Scientist: A valine on one strand of the target lies within reach of all three CDR loops of our nanobody. The target is the S1 motif domain of polyribonucleotide nucleotidyltransferase from Coxiella burnetii.

The target sequence: GKVYEGTVVKITDFGAFVQILPNTQGLVHISQIAQERVENVRDYLEEGQVIRVKVIEIDRQGRVRLSMK

The starting nanobody: EVQLLESGGGEVQPGGSLRLSCAASGFTISDYHLSWYRQAPGKQREWVSVILTTGRTNYAESVKGRFTISRDNAKNTLYLQMSSLRAEDTAVYYCVRQYRYVILRGKEGRNYWGQGTLVTVKP

In silico complex, binder last:
């Protein structure tokens, strides 16, 4: 649940990778970008953009999952 | 009125170095996230680096280890120190003030862009 100011470092069709700490990236899945349905990640996000995100879980492979909600 | 004025571009040999400057007016640079973007002819613009209000920095993977973003709050000026330059770094480089804490429906936020400064790395 901790909130970070993260930098969007890569956009994909399914979400965005976000750098939250010097050695930590997480994923904001497309479903976690806004309250409304998001059809195209690039309509909301761009590489280099700084956004507020929180950690919602770490998956089975150790990947950090983030939310903008 | 917000203005961002880039300088320091020019021609350089591969492996060379340049320092870009961006003089800001109409706002205090430490209050905003500031970034560099670049655009090569015929290509989409590409994010290069950002410095957050806290001073934390982040870089695109293609420039990490070669470029350093910094700022001088007393001079209200943003910098990009570029080293180990390659032909693929050839582009117009833009200084950008980010809209603060932007979560926008669509693309309704407004970044402020400078006019750009051309960097040419000879093949």
């Amino acid at each position: 649940g901790k909130v970070y100011e993260g930098t969007v470092v890569k956009i994909t069709d399914f979400g965005a990778f976000v750098q939250i700490l010097p050695n930590t990236q997480g994923l904001v899945h497309i479903s976690q970008i806004a309250q409304e349905r998001v059809e195209n990640v690039r309509d909301y996000l761009e590489e280099g953009q700084v956004i507020r995100v929180k950690v919602i879980e770490i998956d089975r492979q150790g990947r950090v999952r983030l939310s903008m909600k | 009125e917000v203005q961002l004025l880039e300088s320091g571009g020019g021609e350089v040999q591969p492996g060379g170095s340049l320092r870009l400057s961006c003089a800001a007016s109409g706002f205090t640079i430490s209050d905003y996230h500031l970034s560099w973007y670049r655009q090569a002819p015929g290509k989409q613009r590409e994010w290069v680096s950002v410095i957050l209000t806290t001073g934390r920095t982040n870089y695109a993977e293609s420039v990490k280890g070669r470029f350093t973003i910094s700022r001088d709050n007393a001079k209200n000026t943003l910098y990009l120190q570029m080293s180990s330059l390659r032909a693929e770094d050839t582009a117009v480089y833009y200084c950008v003030r980010q809209y603060r804490y932007v979560i926008l429906r669509g693309k309704e936020g407004r970044n402020y862009w400078g006019q750009g400064t051309l960097v040419t790395v000879k093949p």

How do they meet?

Colleague: That valine is target Val50, with each chain numbered sequentially rather than by an antibody scheme. Binder His33, Leu52 and Gln98 gather around it, while framework residues Tyr37, Arg45 and Trp47 engage the target stretch from Glu46 to Gly48. All the structures and binding effects here are computed, and none has been checked by experiment.

Scientist: What does the first trial, Q98S/G106L in CDR3, do?

Colleague: It is predicted to be deleterious. Binder Gln98 hydrogen-bonds to the backbone of target Gly48 and Val50 and rests against Gln49, while binder Gly106 has no steady partner. The variant has no reliable pose. Serine may be too short for those bonds, but either mutation could be responsible.

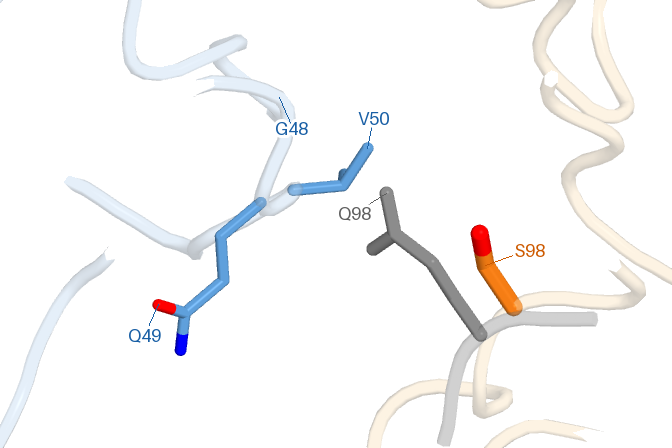
Q98S near target Gly48, Gln49 and Val50, with the old side chain gray, the new one orange and target residues blue. The close-ups each come from a single predicted structure, whose polar contacts are dashed; the description keeps to bonds found in a majority of the models.

Scientist: What about V50A/L52I in CDR2, together with R105L in CDR3?

Colleague: That variant is predicted to bind worse. Originally, binder Val50 touches target Thr7, binder Leu52 covers target Val50, and binder Arg105 forms a salt bridge with target Glu36. Altered packing or lost charge could matter, though the new complex is too uncertain to tell.

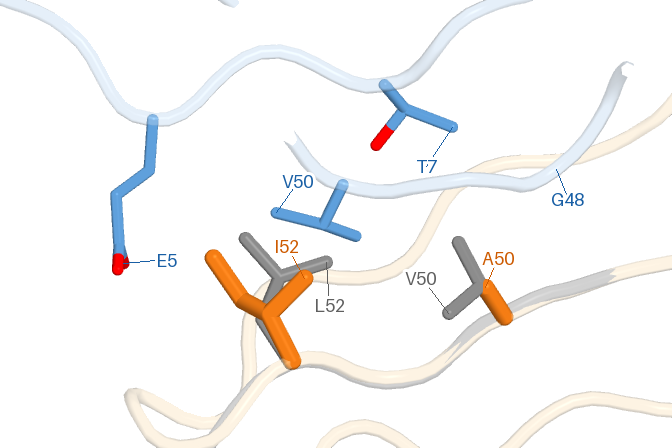
V50A/L52I laid onto the earlier pose, near target Thr7 and Val50.

Scientist: And H33R, in CDR1?

Colleague: The prediction is deleterious. Binder His33 sits against target Val50, and with arginine no dependable pose emerges. A compact ring may fit there better than a long, charged chain.

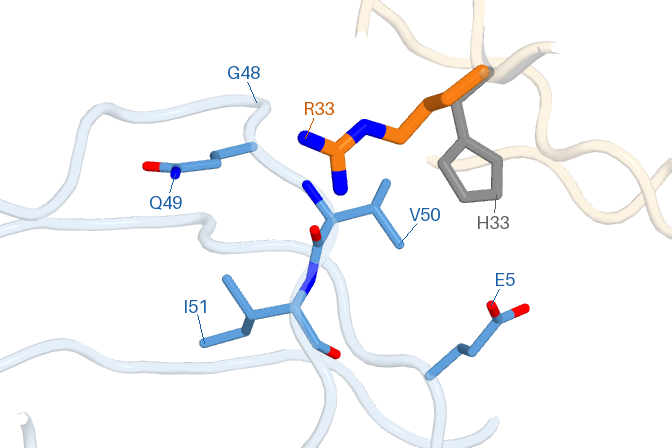
H33R laid onto the earlier pose, near target Glu5 and Val50.

Scientist: How does N58F in CDR2 fare?

Colleague: It is predicted to bind worse. Binder Asn58 hydrogen-bonds to target Thr7 and lies against Thr7 and Gln19. The variant cannot be placed confidently, but the phenyl ring may be too bulky for this spot.

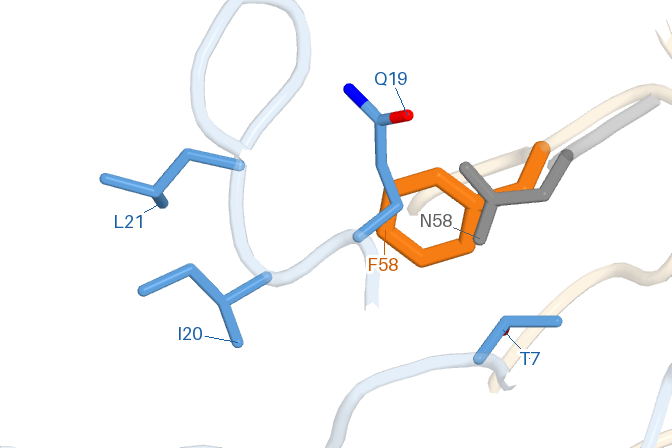
N58F beside target Thr7, Gln19, Ile20 and Leu21.

Scientist: What happens with G106D?

Colleague: This mutation is predicted to be deleterious. Binder Gly106 has no stable contact and the variant no trustworthy pose, so contacts don't explain it. The loop may depend on glycine's flexibility.

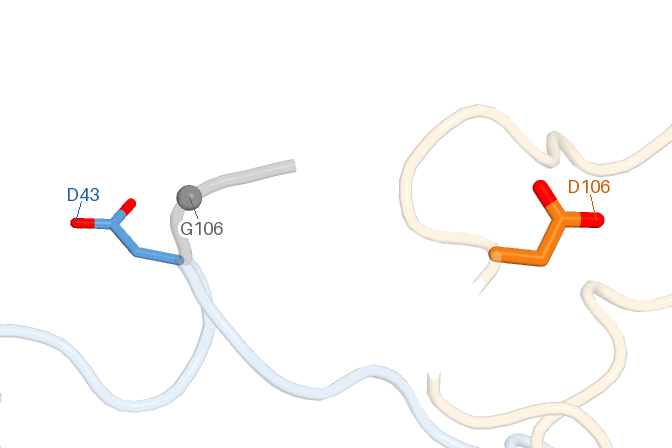
G106D laid onto the earlier pose, near target Asp43.

Scientist: And R105M, next door?

Colleague: Worse binding is predicted. Binder Arg105 lies against target Glu36 and Tyr44, pairing its charge with the glutamate. Methionine cannot form that salt bridge, which may contribute, although its own placement is uncertain.

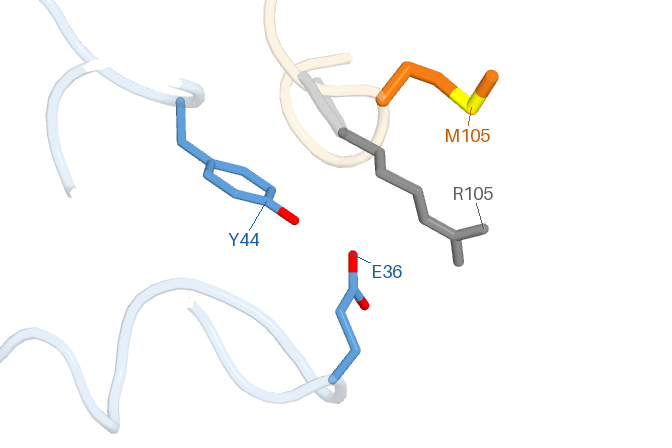
R105M beside target Glu36 and Tyr44.

Scientist: What about R105K/G106D?

Colleague: The pair is predicted to be deleterious. Lysine keeps the charge that binder Arg105 offers target Glu36, but there is no reliable pose to show a bridge. Since G106D is unfavorable alone, this says little about lysine. The starting design remains the incumbent.

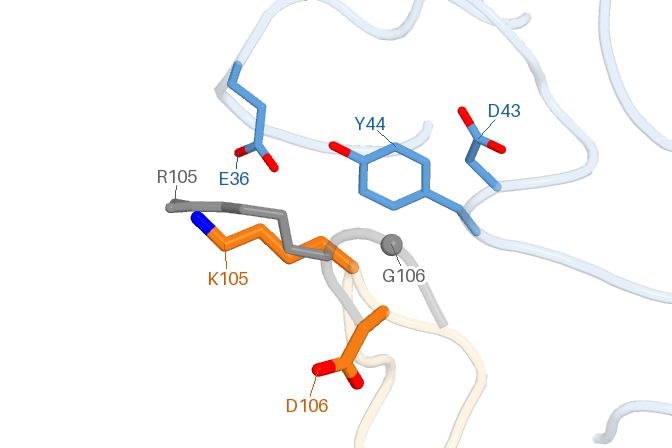
R105K/G106D near target Glu36, Asp43 and Tyr44.

Scientist: What does R56M in CDR2 do?

Colleague: It is predicted to be beneficial and becomes the incumbent. Binder Arg56 only grazes target Ile20 and Leu21, whereas methionine settles against Leu21 and Pro22. An uncharged, greasy side chain plausibly suits that nonpolar patch. Elsewhere, binder His33 gains a hydrogen bond to target Glu5.

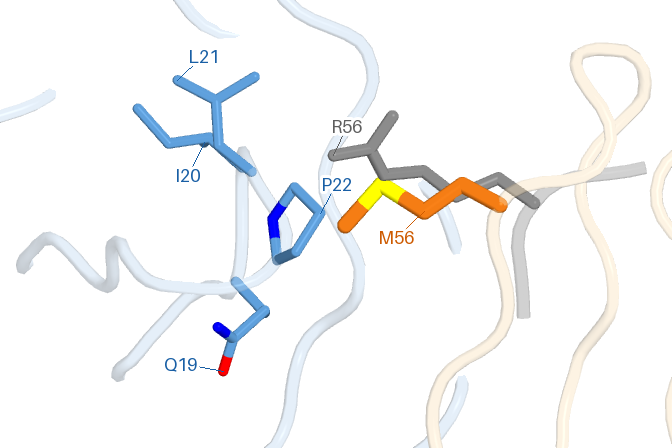
R56M beside target Ile20, Leu21 and Pro22.

Scientist: On that background, how does H33L/Y101H in CDR1 and CDR3 fare?

Colleague: It is predicted to bind worse. Binder Leu33 still touches target Val50 but cannot hydrogen-bond to Glu5. Binder Tyr101 leans on target Arg52, whereas histidine contacts and hydrogen-bonds to Gln49 and pairs backbones with target Val50. Binder Arg100 gains contact with target Glu5, but binder Gln98 loses its bond to target Val50. The losses seem to outweigh the gains, with neither mutation isolated.

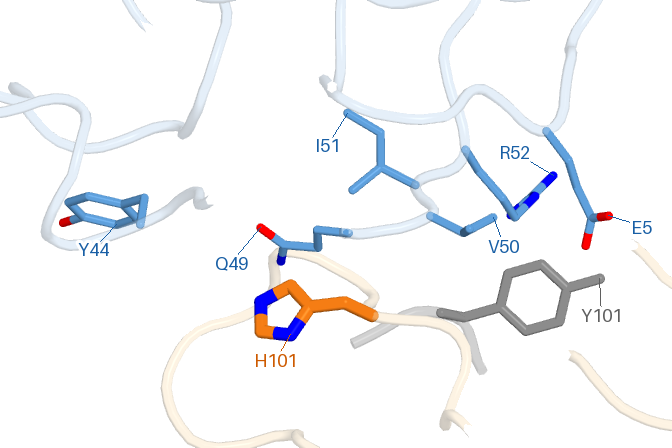
Y101H near target Gln49, Val50 and Arg52.

Scientist: And I103L, in CDR3?

Colleague: It is predicted to be neutral, so the incumbent stays. Binder Ile103 merely brushes target Tyr44 and Gln49, and leucine finds no steady partner. That fits a conservative swap at a position that is little engaged in this pose.

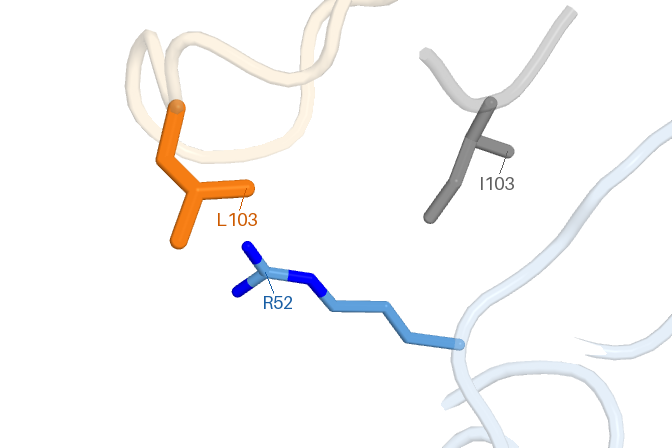
I103L near target Arg52, with the old binder laid onto the new pose.

Scientist: What about R100P/E108R in the same loop?

Colleague: This variant is predicted to bind better, and both mutations carry forward. Binder Arg100 scarcely reaches target Glu5, and proline makes no lasting contact. Binder Glu108 has no steady partner, while arginine hydrogen-bonds to the backbone of target Arg42. Proline may stiffen the loop, and a positive charge may suit the acidic target surface nearby, but their contributions can't be separated.

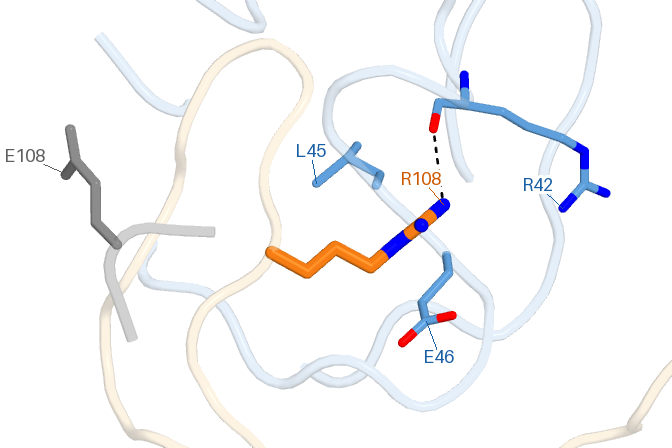
E108R near target Arg42, Leu45 and Glu46, with the old binder laid onto the new pose.

Scientist: What comes of M56R/N58V/I103G?

Colleague: It is predicted to bind far better and takes over as incumbent. The pose shifts. The restored binder Arg56 only skims target Ile20, Leu21 and Pro22, giving up methionine's packing. Binder Val58 keeps contact with target Thr7, without asparagine's hydrogen bond or its contact with Gln19. Binder Ile103, which by now rests on target Ile51 and Met68, gives way to a glycine whose backbone hydrogen-bonds to target Arg52.

New packing also joins binder Tyr37 to target Glu46, binder Val50 to target Val50, and binder Val102 to target Ile51, while binder Arg108 loses its bond to target Arg42. Glycine may let CDR3 lie closer along the target strand, but the credit belongs to the combination.

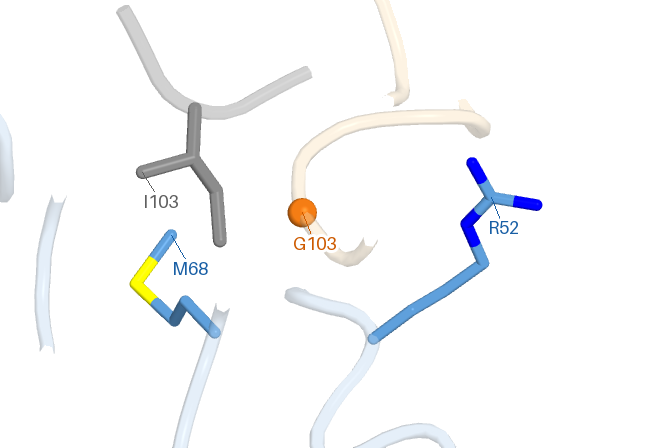
I103G near target Arg52 and Met68, with the old binder laid onto the new pose.

Scientist: How does L104P in CDR3 fare?

Colleague: It is predicted to be deleterious. Binder Leu104 nestles among target Val3, Arg52, Val53, Lys54 and Met68, and shares a backbone hydrogen bond with Met68. Proline only grazes target Ile33, Ala34 and Met68. Binder Tyr101 replaces Val102 against target Ile51, Val102 loses its backbone bond to target Arg52, and binder Tyr37 stops packing against target Glu46. Proline lacks both leucine's reach and an amide hydrogen, and either could matter.

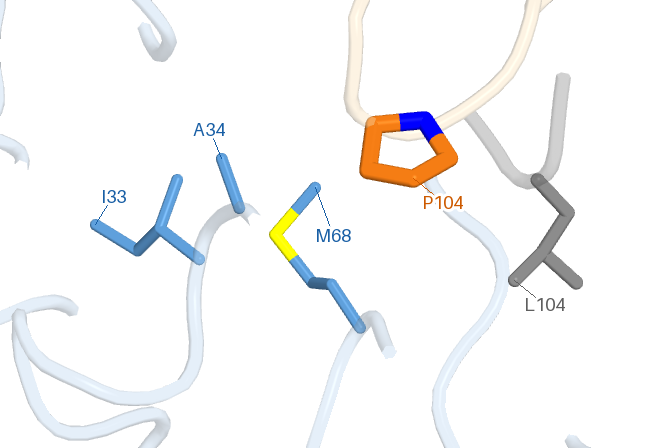
L104P near target Ile33, Ala34 and Met68, with the old binder laid onto the new pose.

Scientist: And R56T/V102P?

Colleague: The prediction is worse binding. Binder Thr56 loses arginine's faint contact around target Leu21. Binder Val102 lies against target Ile51 and pairs backbones with Arg52, whereas proline meets Gln49 in a shifted pose. Binder Gly103 loses its bond to target Arg52 too, and binder Tyr37 and Val50 lose packing against target Glu46 and Thr7, respectively. Proline probably disrupts the strand pairing, though this trial doesn't isolate it.

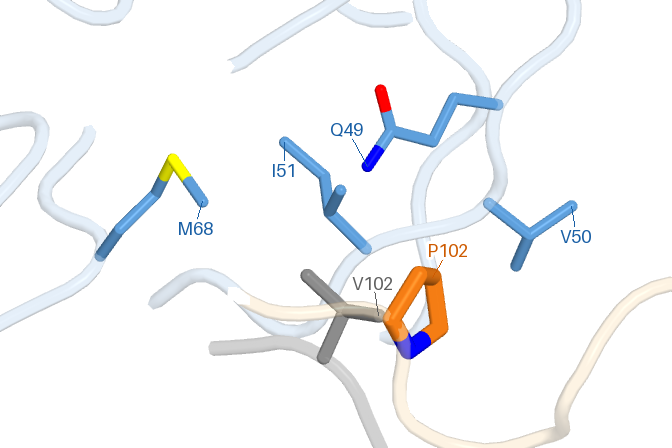
V102P near target Gln49, Val50, Ile51 and Met68.

Scientist: What does L104F do?

Colleague: It is predicted to bind worse. Of the target residues around binder Leu104, phenylalanine keeps only Met68, without the backbone bond. Binder Arg108 gains a salt bridge to target Glu46, but binder Val102 loses its bond to target Arg52, and binder Tyr37 and Val50 lose some packing. Hydrophobicity alone seems insufficient, perhaps because the ring is too broad.

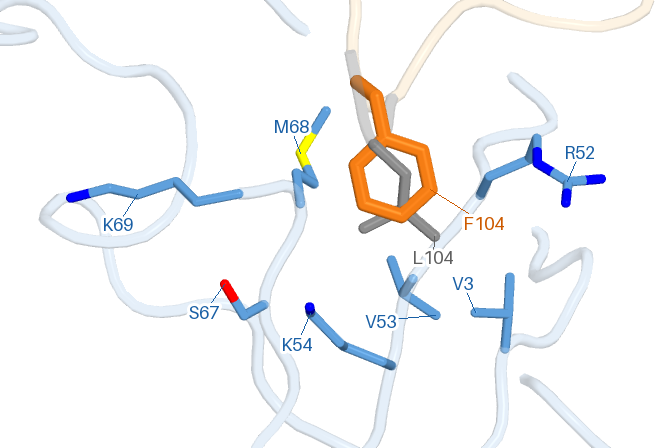
L104F with target Val3, Arg52, Val53, Lys54 and Met68.

Scientist: And L104H?

Colleague: That mutation is predicted to be deleterious. Histidine gives up leucine's contacts and just brushes target Ala34. Binder Lys107 picks up target Tyr44, but binder Tyr37, Val50 and Val102 suffer the same losses as with phenylalanine. Together, the replacements suggest that this niche prefers leucine's branched aliphatic shape.

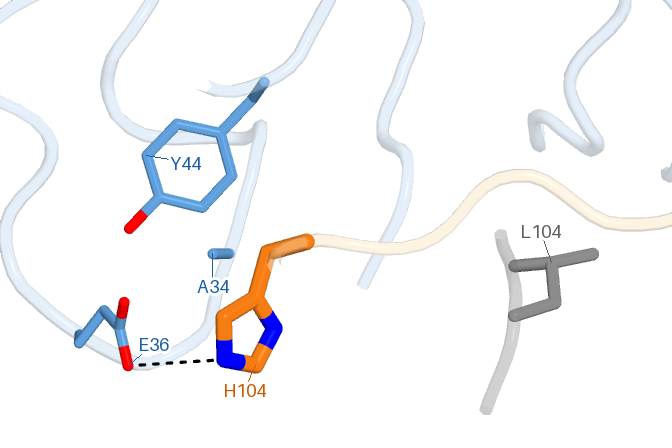
L104H near target Ala34, Glu36 and Tyr44, with the old binder laid onto the new pose.

Scientist: Which design is best overall?

Colleague: The incumbent, carrying N58V/R100P/I103G/E108R, with position 56 back to arginine. It is predicted to bind far better than the start, and its interface is modeled with confidence.

Its sequence: EVQLLESGGGEVQPGGSLRLSCAASGFTISDYHLSWYRQAPGKQREWVSVILTTGRTVYAESVKGRFTISRDNAKNTLYLQMSSLRAEDTAVYYCVRQYPYVGLRGKRGRNYWGQGTLVTVKP

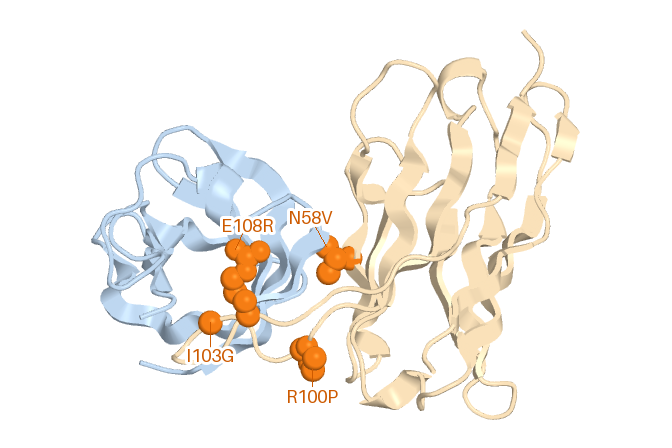
The whole final complex, with the target pale blue, the binder pale orange and side chains that differ from the start as orange spheres.

Scientist: So what does this target want from a binder?

Colleague: The predictions favor a CDR3 that hydrogen-bonds along the target strand from Gly48 to Arg52. On the binder, that means the long polar side chain of Gln98, the Tyr101 ring against target Arg52, an available backbone at Val102 and Gly103, and aliphatic Leu104 tucked between target Val3 and Met68.

Around that core, they favor binder His33 bonding to target Glu5, and modest nonpolar side chains at binder positions 50, 52 and 58 covering target Thr7 and Val50. In the framework, aromatic Tyr37 and Trp47 and positive Arg45 hold the region around target Glu46 and Glu47, though no trial varies them.

The predictions disfavor proline or aromatic rings at binder position 104, and probably proline at 102. In the starting background, they also disfavor arginine at 33, phenylalanine at 58, methionine at 105 and aspartate at 106.